The target is dodecin: MAVLKVIEVLSNSDKSWEDATKKAVKEASKTVKNIRSVYVQDQSAIVNGDDVTEFRVALKLTFEVK

The starting binder is a nanobody, numbered sequentially like the target: QVQLQESGGGLVQAGGSLRLSCAASGSTSGLLYMGWYRQAPGKEREQVAGITYNGRTYYADSVKGRFTISRDNDTVYLQMNSLKPEDTAVYYCAASEFFLSFPSSDYDYWGQGTQVTVSS

Predicted starting complex, target first:
């Protein structure tokens, strides 16, 4: 029986929210198999001076447990 | 680099309480998660509790209702009530710039540990 499960993942990037998301999936795949989809729960950023220096994502990953 | 310093461990009678503290110092702006792990002799290190930068908390089933994690800036606290002999372990603070809610991922930074001993 196939079961879908959802986990929360937090990740960041100094480049973009897209990069943070891609890195999160890649890193999670080292321990979580059969990742099927990503839902972006939140995006936020850290500002230093006049610059955005860190992009943060909170994600829900759906994976299949067989 | 981030340094983690645990404190608050010690010897306590069963049914008693302890409060552990973990202070993070250094380049702490990238930390997304801080948590507590424990390792008893001859056992695998296990997650006890954790807290994310946005306030979400996680607890092992064995400690739910007895332990409470909280955070004040770069310091994380673990209030341990109704302690049992099976809670005896070295307790480690851990922090990460990446977080998986389950299963646990490797963590970037670890403290040196503080001993908690619960006598019957």
């Amino acid at each position: 029986m196939a079961v879908l499960k959802v986990i929360e993942v937090l990740s960041n990037s100094d480049k973009s929210w897209e990069d943070a998301t891609k890195k999160a999936v890649k890193e999670a795949s080292k321990t979580v198999k059969n990742i099927r989809s990503v839902y972006v729960q939140d995006q936020s950023a850290i500002v230093n001076g006049d610059d955005v220096t860190e992009f943060r994502v909170a994600l829900k990953l759906t994976f299949e447990v067989k | 680099q981030v340094q983690l310093q645990e404190s608050g461990g010690g010897l306590v009678q069963a049914g008693g309480s302890l409060r552990l503290s973990c202070a993070a110092s250094g380049s702490t702006s990238g930390l997304l998660y801080m948590g507590w792990y424990r390792q008893a002799p001859g056992k695998e290190r296990e997650q006890v509790a954790g807290i994310t930068y946005n306030g979400r908390t996680y607890y092992a089933d064995s400690v739910k209702g007895r332990f409470t994690i909280s955070r004040d800036n770069d310091t994380v606290y673990l209030q341990m009530n109704s302690l049992k002999p099976e809670d005896t372990a070295v307790y480690y603070c851990a922090a990460s710039e990446f977080f998986l809610s389950f299963p646990s991922s490797d963590y970037d930074y670890w403290g040196q540990g503080t001993q908690v001993t619960v006598s019957s």

All structures and binding effects described here come from computer models and should not be taken as experimental findings.

Do the binder swaps L32F and E97T together favour binding or disfavour it? They are predicted to disfavour it, so the parent sequence stays. In CDR1, L32 nestles against target L10, S11, N12 and R56, whereas E97 in CDR3 only grazes target N12. The variant cannot be placed reliably on the target. A phenyl ring may crowd the leucine's site, but either swap could be responsible.

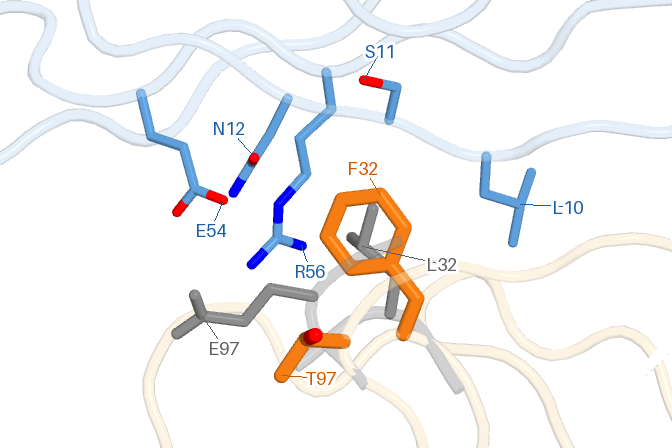
L32F and E97T near target L10, S11, N12 and R56, with old side chains in gray, new ones in orange and target residues in blue. Each close-up shows one of several predicted models, with close polar atoms joined by dashes; the text goes by what most predictions agree on, which may be fewer bonds.

True or false: with Y53P and S101D, the binder no longer binds as well as the parent sequence. False; predicted binding is about the same, and neither swap is kept. In CDR2, proline gives up the tyrosine's packing against target L10 and only brushes target R56. In CDR3, D101 loses a hydrogen bond to target E8 but keeps the backbone pairing with it. Binder L100 and F102 gain contacts with target V32 and F63, respectively, which may compensate.

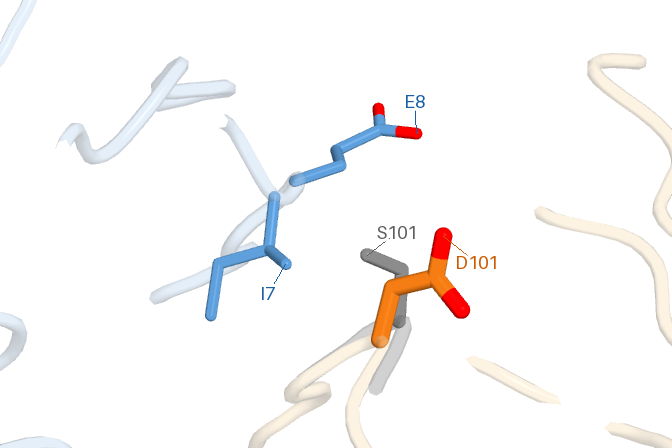
S101D beside target I7 and E8.

Is L32R deleterious to binding? Yes, it is predicted to be deleterious, and the binder keeps L32. No dependable binding arrangement emerges. This CDR1 leucine lies against both the hydrophobic L10 and the positive R56 of the target, so an arginine probably suits neither neighbour.

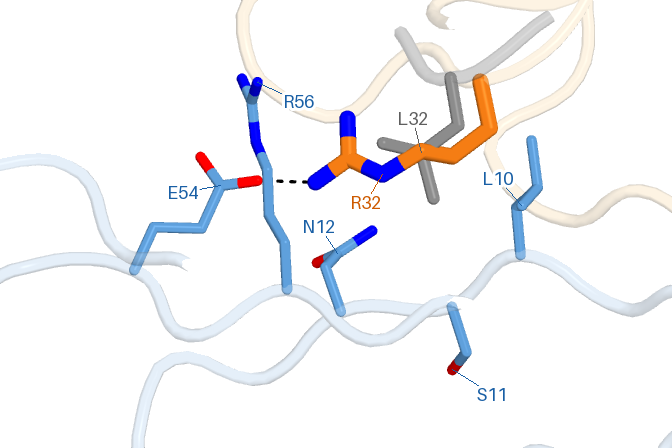
L32R with target L10, S11, N12 and R56.

Does the F99I variant represent an improvement in binding? No, it is a predicted regression and is dropped. In CDR3, F99 rests on target L10 and forms a backbone hydrogen bond with it, as neighbouring strands do. With isoleucine, the modelled complex becomes uncertain, suggesting that hydrophobicity alone cannot replace the flat ring.

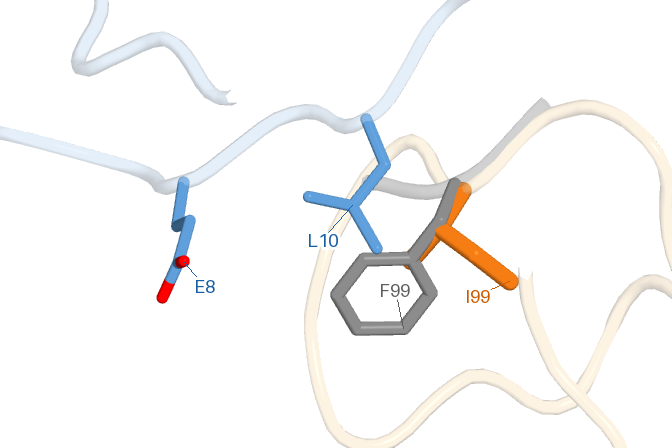
F99I beside target E8 and L10.

Is the variant with T52K and F99W predicted to be the better binder? No, it is predicted to be worse, and the parent sequence stands. T52 in CDR2 and F99 in CDR3 both lean on target L10, and the variant has no trustworthy placement. Both replacements are larger and might overfill that space, though their effects cannot be separated.

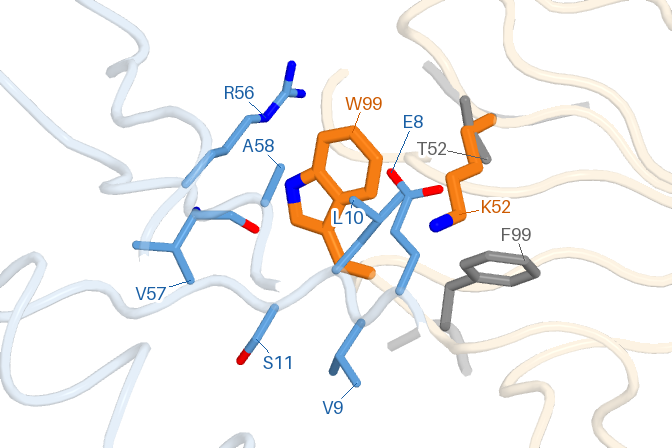
F99W and T52K overlaid on the parent's pose, near target E8, V9, L10 and S11.

Does the F99N variant lose affinity for the target? Yes, affinity is predicted to fall, so F99 stays. The model again settles on no clear complex. Asparagine could in principle keep the backbone bond to target L10, but its small polar side chain is probably a poor cover for that leucine. Together with F99I, this suggests that both shape and hydrophobicity matter.

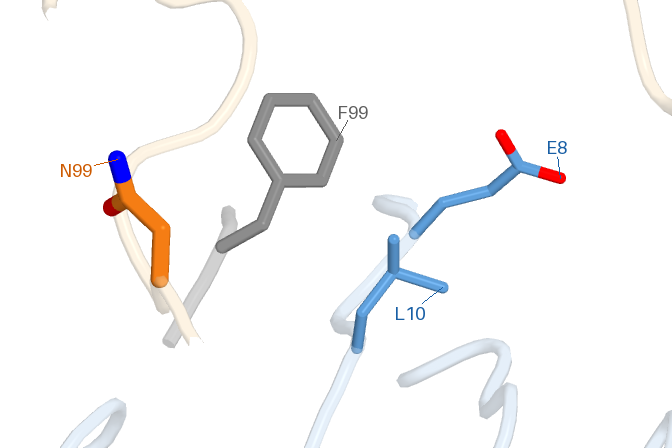
F99N next to target E8 and L10.

Does L31F favour binding or disfavour it? Neither, the prediction suggests, and it is not retained. Either side chain at this CDR1 position only skims target R56, so the ring has little to engage. Nearby changes, including loss of the backbone hydrogen bond from binder G30 to target N12, have no evident net effect.

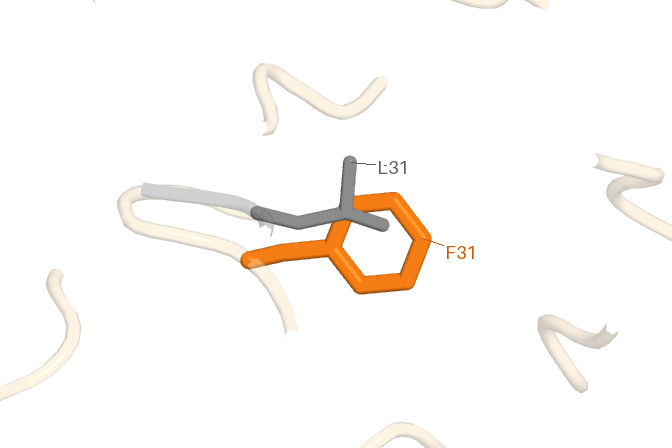
L31F, with no target residue near enough to be drawn.

True or false: with G30Y and T52F, the binder no longer binds as well as the parent sequence. True; it is predicted to bind less well, and both swaps are discarded. G30 in CDR1 hydrogen-bonds through its backbone to target N12, and T52 in CDR2 meets target L10. With aromatic rings at both positions, the binder's placement is unresolved. Crowding is plausible, but could arise at either site.

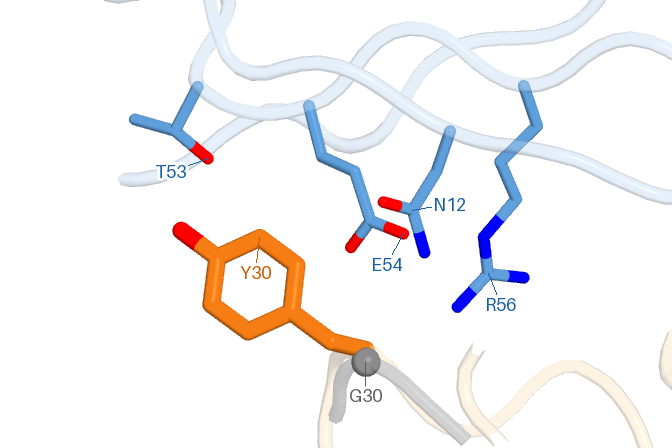
G30Y near target N12, T53, E54 and R56.

Is N54R deleterious to binding? No; it is predicted to be strongly advantageous and joins the parent sequence. The CDR2 asparagine hardly reaches target E8 and A58. Arginine lies against target D42 and A58 and forms a salt bridge with D42, while packing on target E8 passes from binder R56 to F99. A long, positive side chain appears well matched to this acidic part of the sheet.

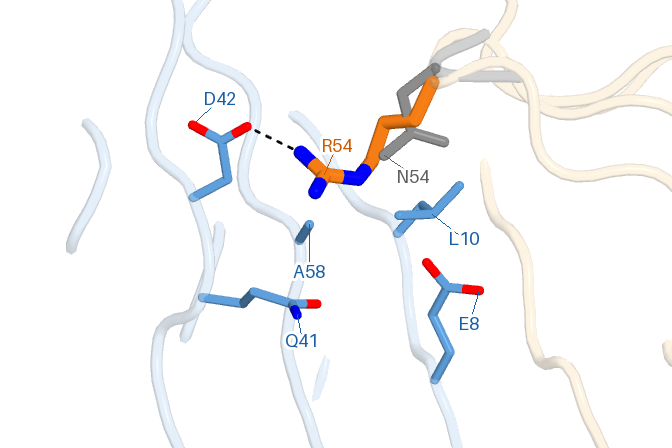
N54R among target E8, L10, Q41, D42 and A58.

Does the variant with L32D and Y53F represent an improvement in binding? No, it is a large predicted regression, and neither swap survives. L32 in CDR1 and Y53 in CDR2 both cover target L10 and R56, and the variant yields no convincing complex. Y53F removes only a hydroxyl, whereas L32D puts a charge against a hydrophobic residue. That makes L32D the likelier cause, although it is not tested alone.

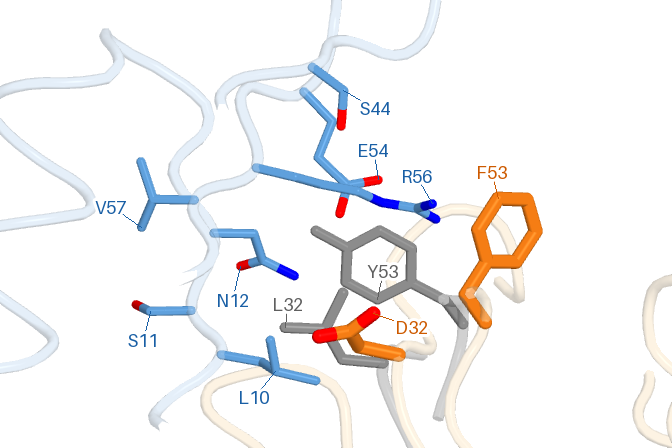
L32D and Y53F overlaid on the parent's pose, near target L10, S11, N12 and R56.

Is the variant with F98V and S101I predicted to be the better binder? No, it is predicted to be far worse and is set aside. In CDR3, F98 fits between the target's strand, at V9 and S11, and its helix, at A24, E27 and A28. Binder S101 hydrogen-bonds to the backbone of target E8. How the variant docks is unclear: valine may underfill the groove, isoleucine may disturb the backbone pairing, or both.

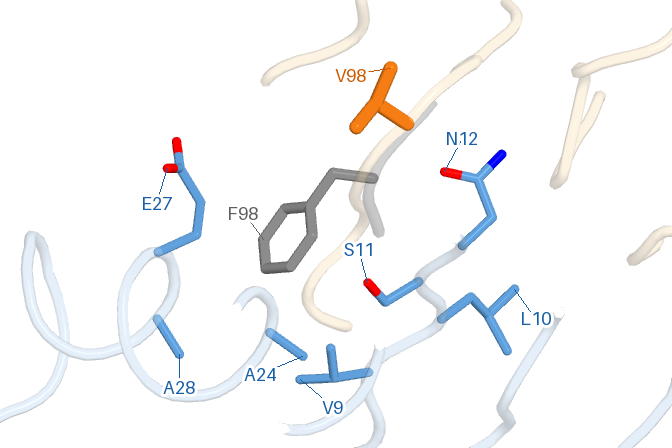
F98V with target V9, S11, A24, E27 and A28.

Does the variant with G30R and F102W lose affinity? No, it is predicted to gain affinity, and both swaps carry forward. In CDR1, R30 keeps the backbone bond to target N12 and adds packing against target E54, to which binder S29 now hydrogen-bonds. In CDR3, F102 only grazes target I7 and V32, whereas the larger W102 reaches target F63. Either end of the interface could supply the gain.

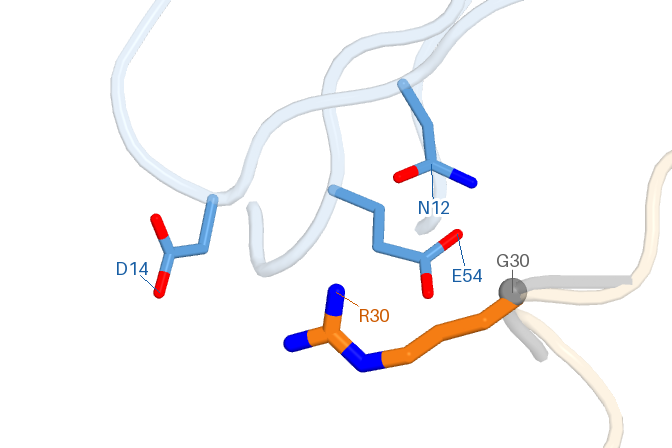
G30R near target N12, D14 and E54.

Does R54G favour binding or disfavour it? It is predicted to disfavour it strongly, so R54 remains. Glycine at this CDR2 position makes no lasting contact, giving up the salt bridge to target D42 and the packing against D42 and A58. This mirrors N54R and supports the inference that the arginine side chain is a major anchor.

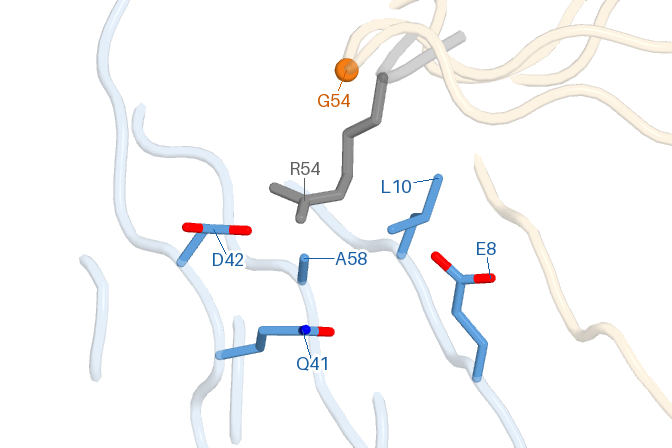
R54G with target E8, L10, Q41, D42 and A58.

True or false: with Y58D, the binder no longer binds as well as the parent sequence. False; it is predicted to bind better, and D58 is adopted. The CDR2 tyrosine hydrogen-bonds to target E8, while aspartate has no stable target contact. The benefit may be indirect: binder R54 gains a salt bridge to E8, and binder R56 no longer sits near the like charge of target K60. Binder P103 also meets target T31, although binder L100 leaves target I7.

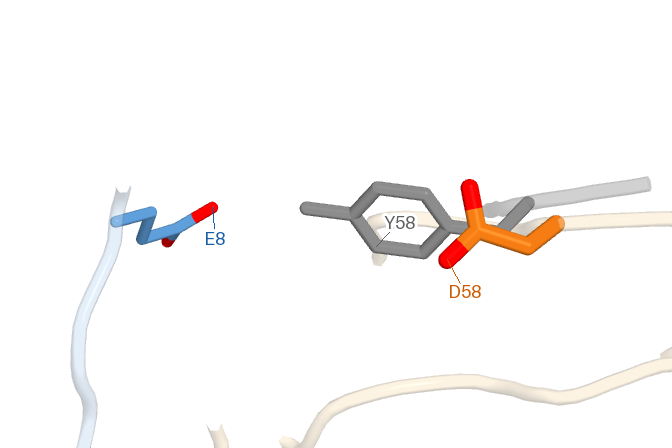
Y58D and target E8.

Are Y53D and L100F together deleterious to binding? Yes, severely so in the prediction, and both are rejected. In CDR2, D53 trades packing on target L10 and R56 for a hydrogen bond to N12 and a salt bridge to R56, but approaches the target's negative E54. In CDR3, F100 adds target E27 to the leucine's contacts with V9 and A28. Meanwhile, binder S29 and L32 lose contacts with target R56, and binder R54 moves near its positive charge. These disruptions may outweigh the new bonds, though neither swap can be singled out.

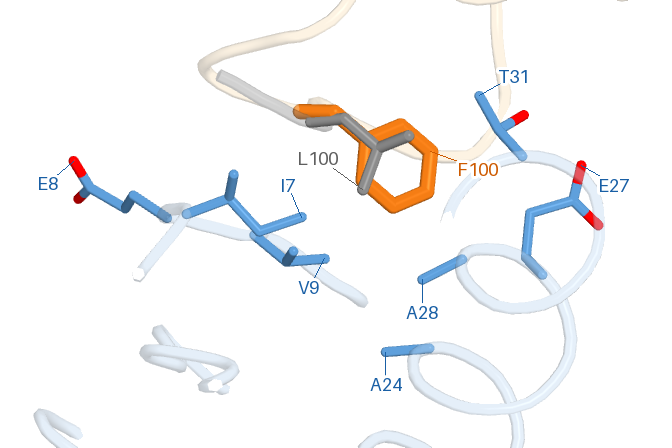
L100F near target V9, E27, A28 and T31.

Does the variant with L31I, Y33A and S105T represent an improvement in binding? Yes, a predicted improvement, and all three enter the parent sequence. In CDR1, position 31 still only brushes target R56, and position 33 has no persistent contact before or after. In CDR3, T105 newly grazes target T31, while elsewhere binder S29 loses its packing against target I46. The contacts do not explain the gain.

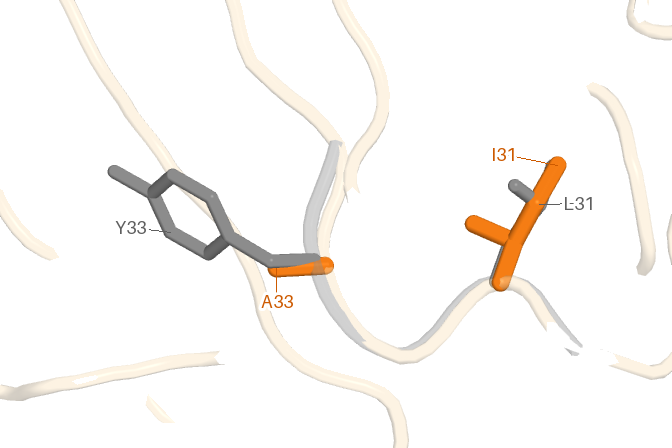
L31I and Y33A, with no target residue close enough to be shown.

Is the variant with S96A and D106P predicted to be the better binder? Yes, it is predicted to be better, and both swaps are kept. Neither CDR3 position touches the target consistently in either design, but binder L100 shifts from target V9 and A28 to V32. Proline restricts backbone motion and might help shape the loop, though the contacts leave the cause open.

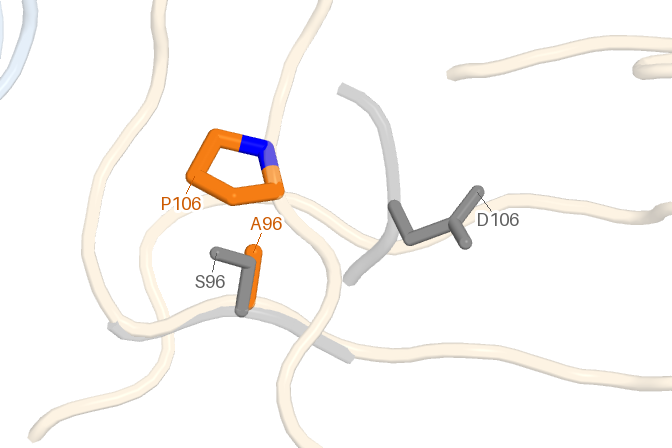
S96A and D106P, with no target residue within drawing range.

Does the L32Q variant lose affinity? Yes, it is predicted to lose affinity, so leucine stays. Glutamine at this CDR1 position keeps contact with target L10 but not with S11, N12 or R56. A new backbone hydrogen bond from binder E97 to target N12 apparently does not compensate. As with the other replacements here, a compact hydrophobic side chain seems the better fit.

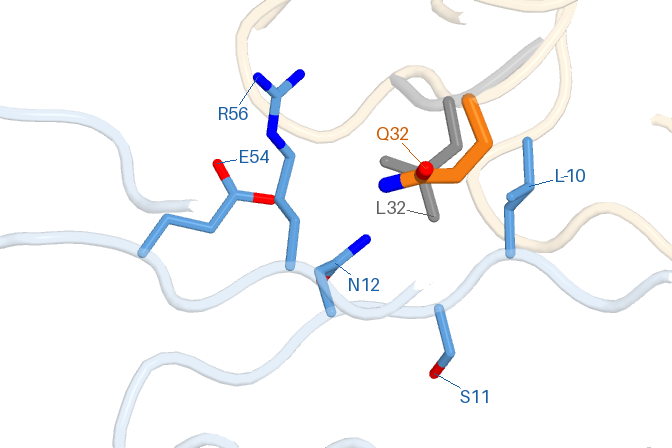
L32Q beside target L10, S11, N12 and R56.

The best design overall carries G30R, L31I, Y33A, N54R, Y58D, S96A, F102W, S105T and D106P. It has a confidently modelled interface and is predicted to bind far better than the starting nanobody.

Its sequence is: QVQLQESGGGLVQAGGSLRLSCAASGSTSRILAMGWYRQAPGKEREQVAGITYRGRTDYADSVKGRFTISRDNDTVYLQMNSLKPEDTAVYYCAAAEFFLSWPSTPYDYWGQGTQVTVSS

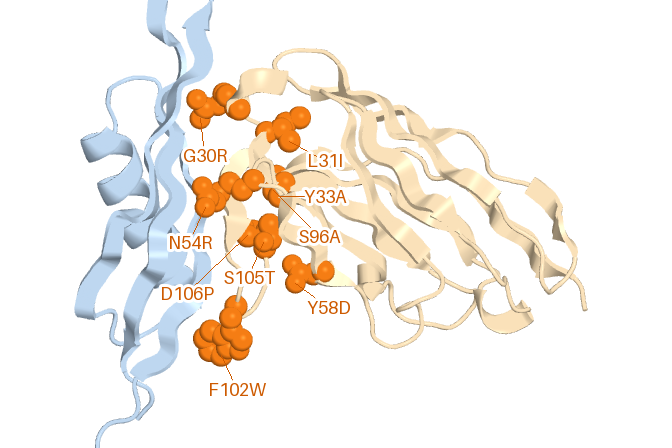
The whole final complex, with the target in pale blue, the binder in pale orange and side chains that differ from the start as orange spheres.

The predictions favour a binder that pairs its CDR3 backbone with the target's strand, through F99 to target L10 and S101 to target E8. Around target L10, they favour leucine at binder position 32 and phenylalanine at 99, supported by T52 and Y53. Binder F98 fills the groove between target V9 and the helix, while L100, W102 and P103 extend the nonpolar contact toward target I7, T31, V32 and F63.

Around this core, the predictions favour positive side chains facing the target's acidic residues. The clearest case is arginine at binder position 54, which bridges to target D42 and E8. Binder R56 also pairs with E8, and binder R30 with target E54, though neither is tested alone. Aspartate is preferred to tyrosine at binder position 58, perhaps because it leaves E8 available to R54.

The predictions argue against charged or polar residues at binder position 32, replacing F99, and removing the side chain at 54. Shrinking F98, enlarging T52 and placing aspartate at 53 also warrant caution, although each appears only alongside another swap.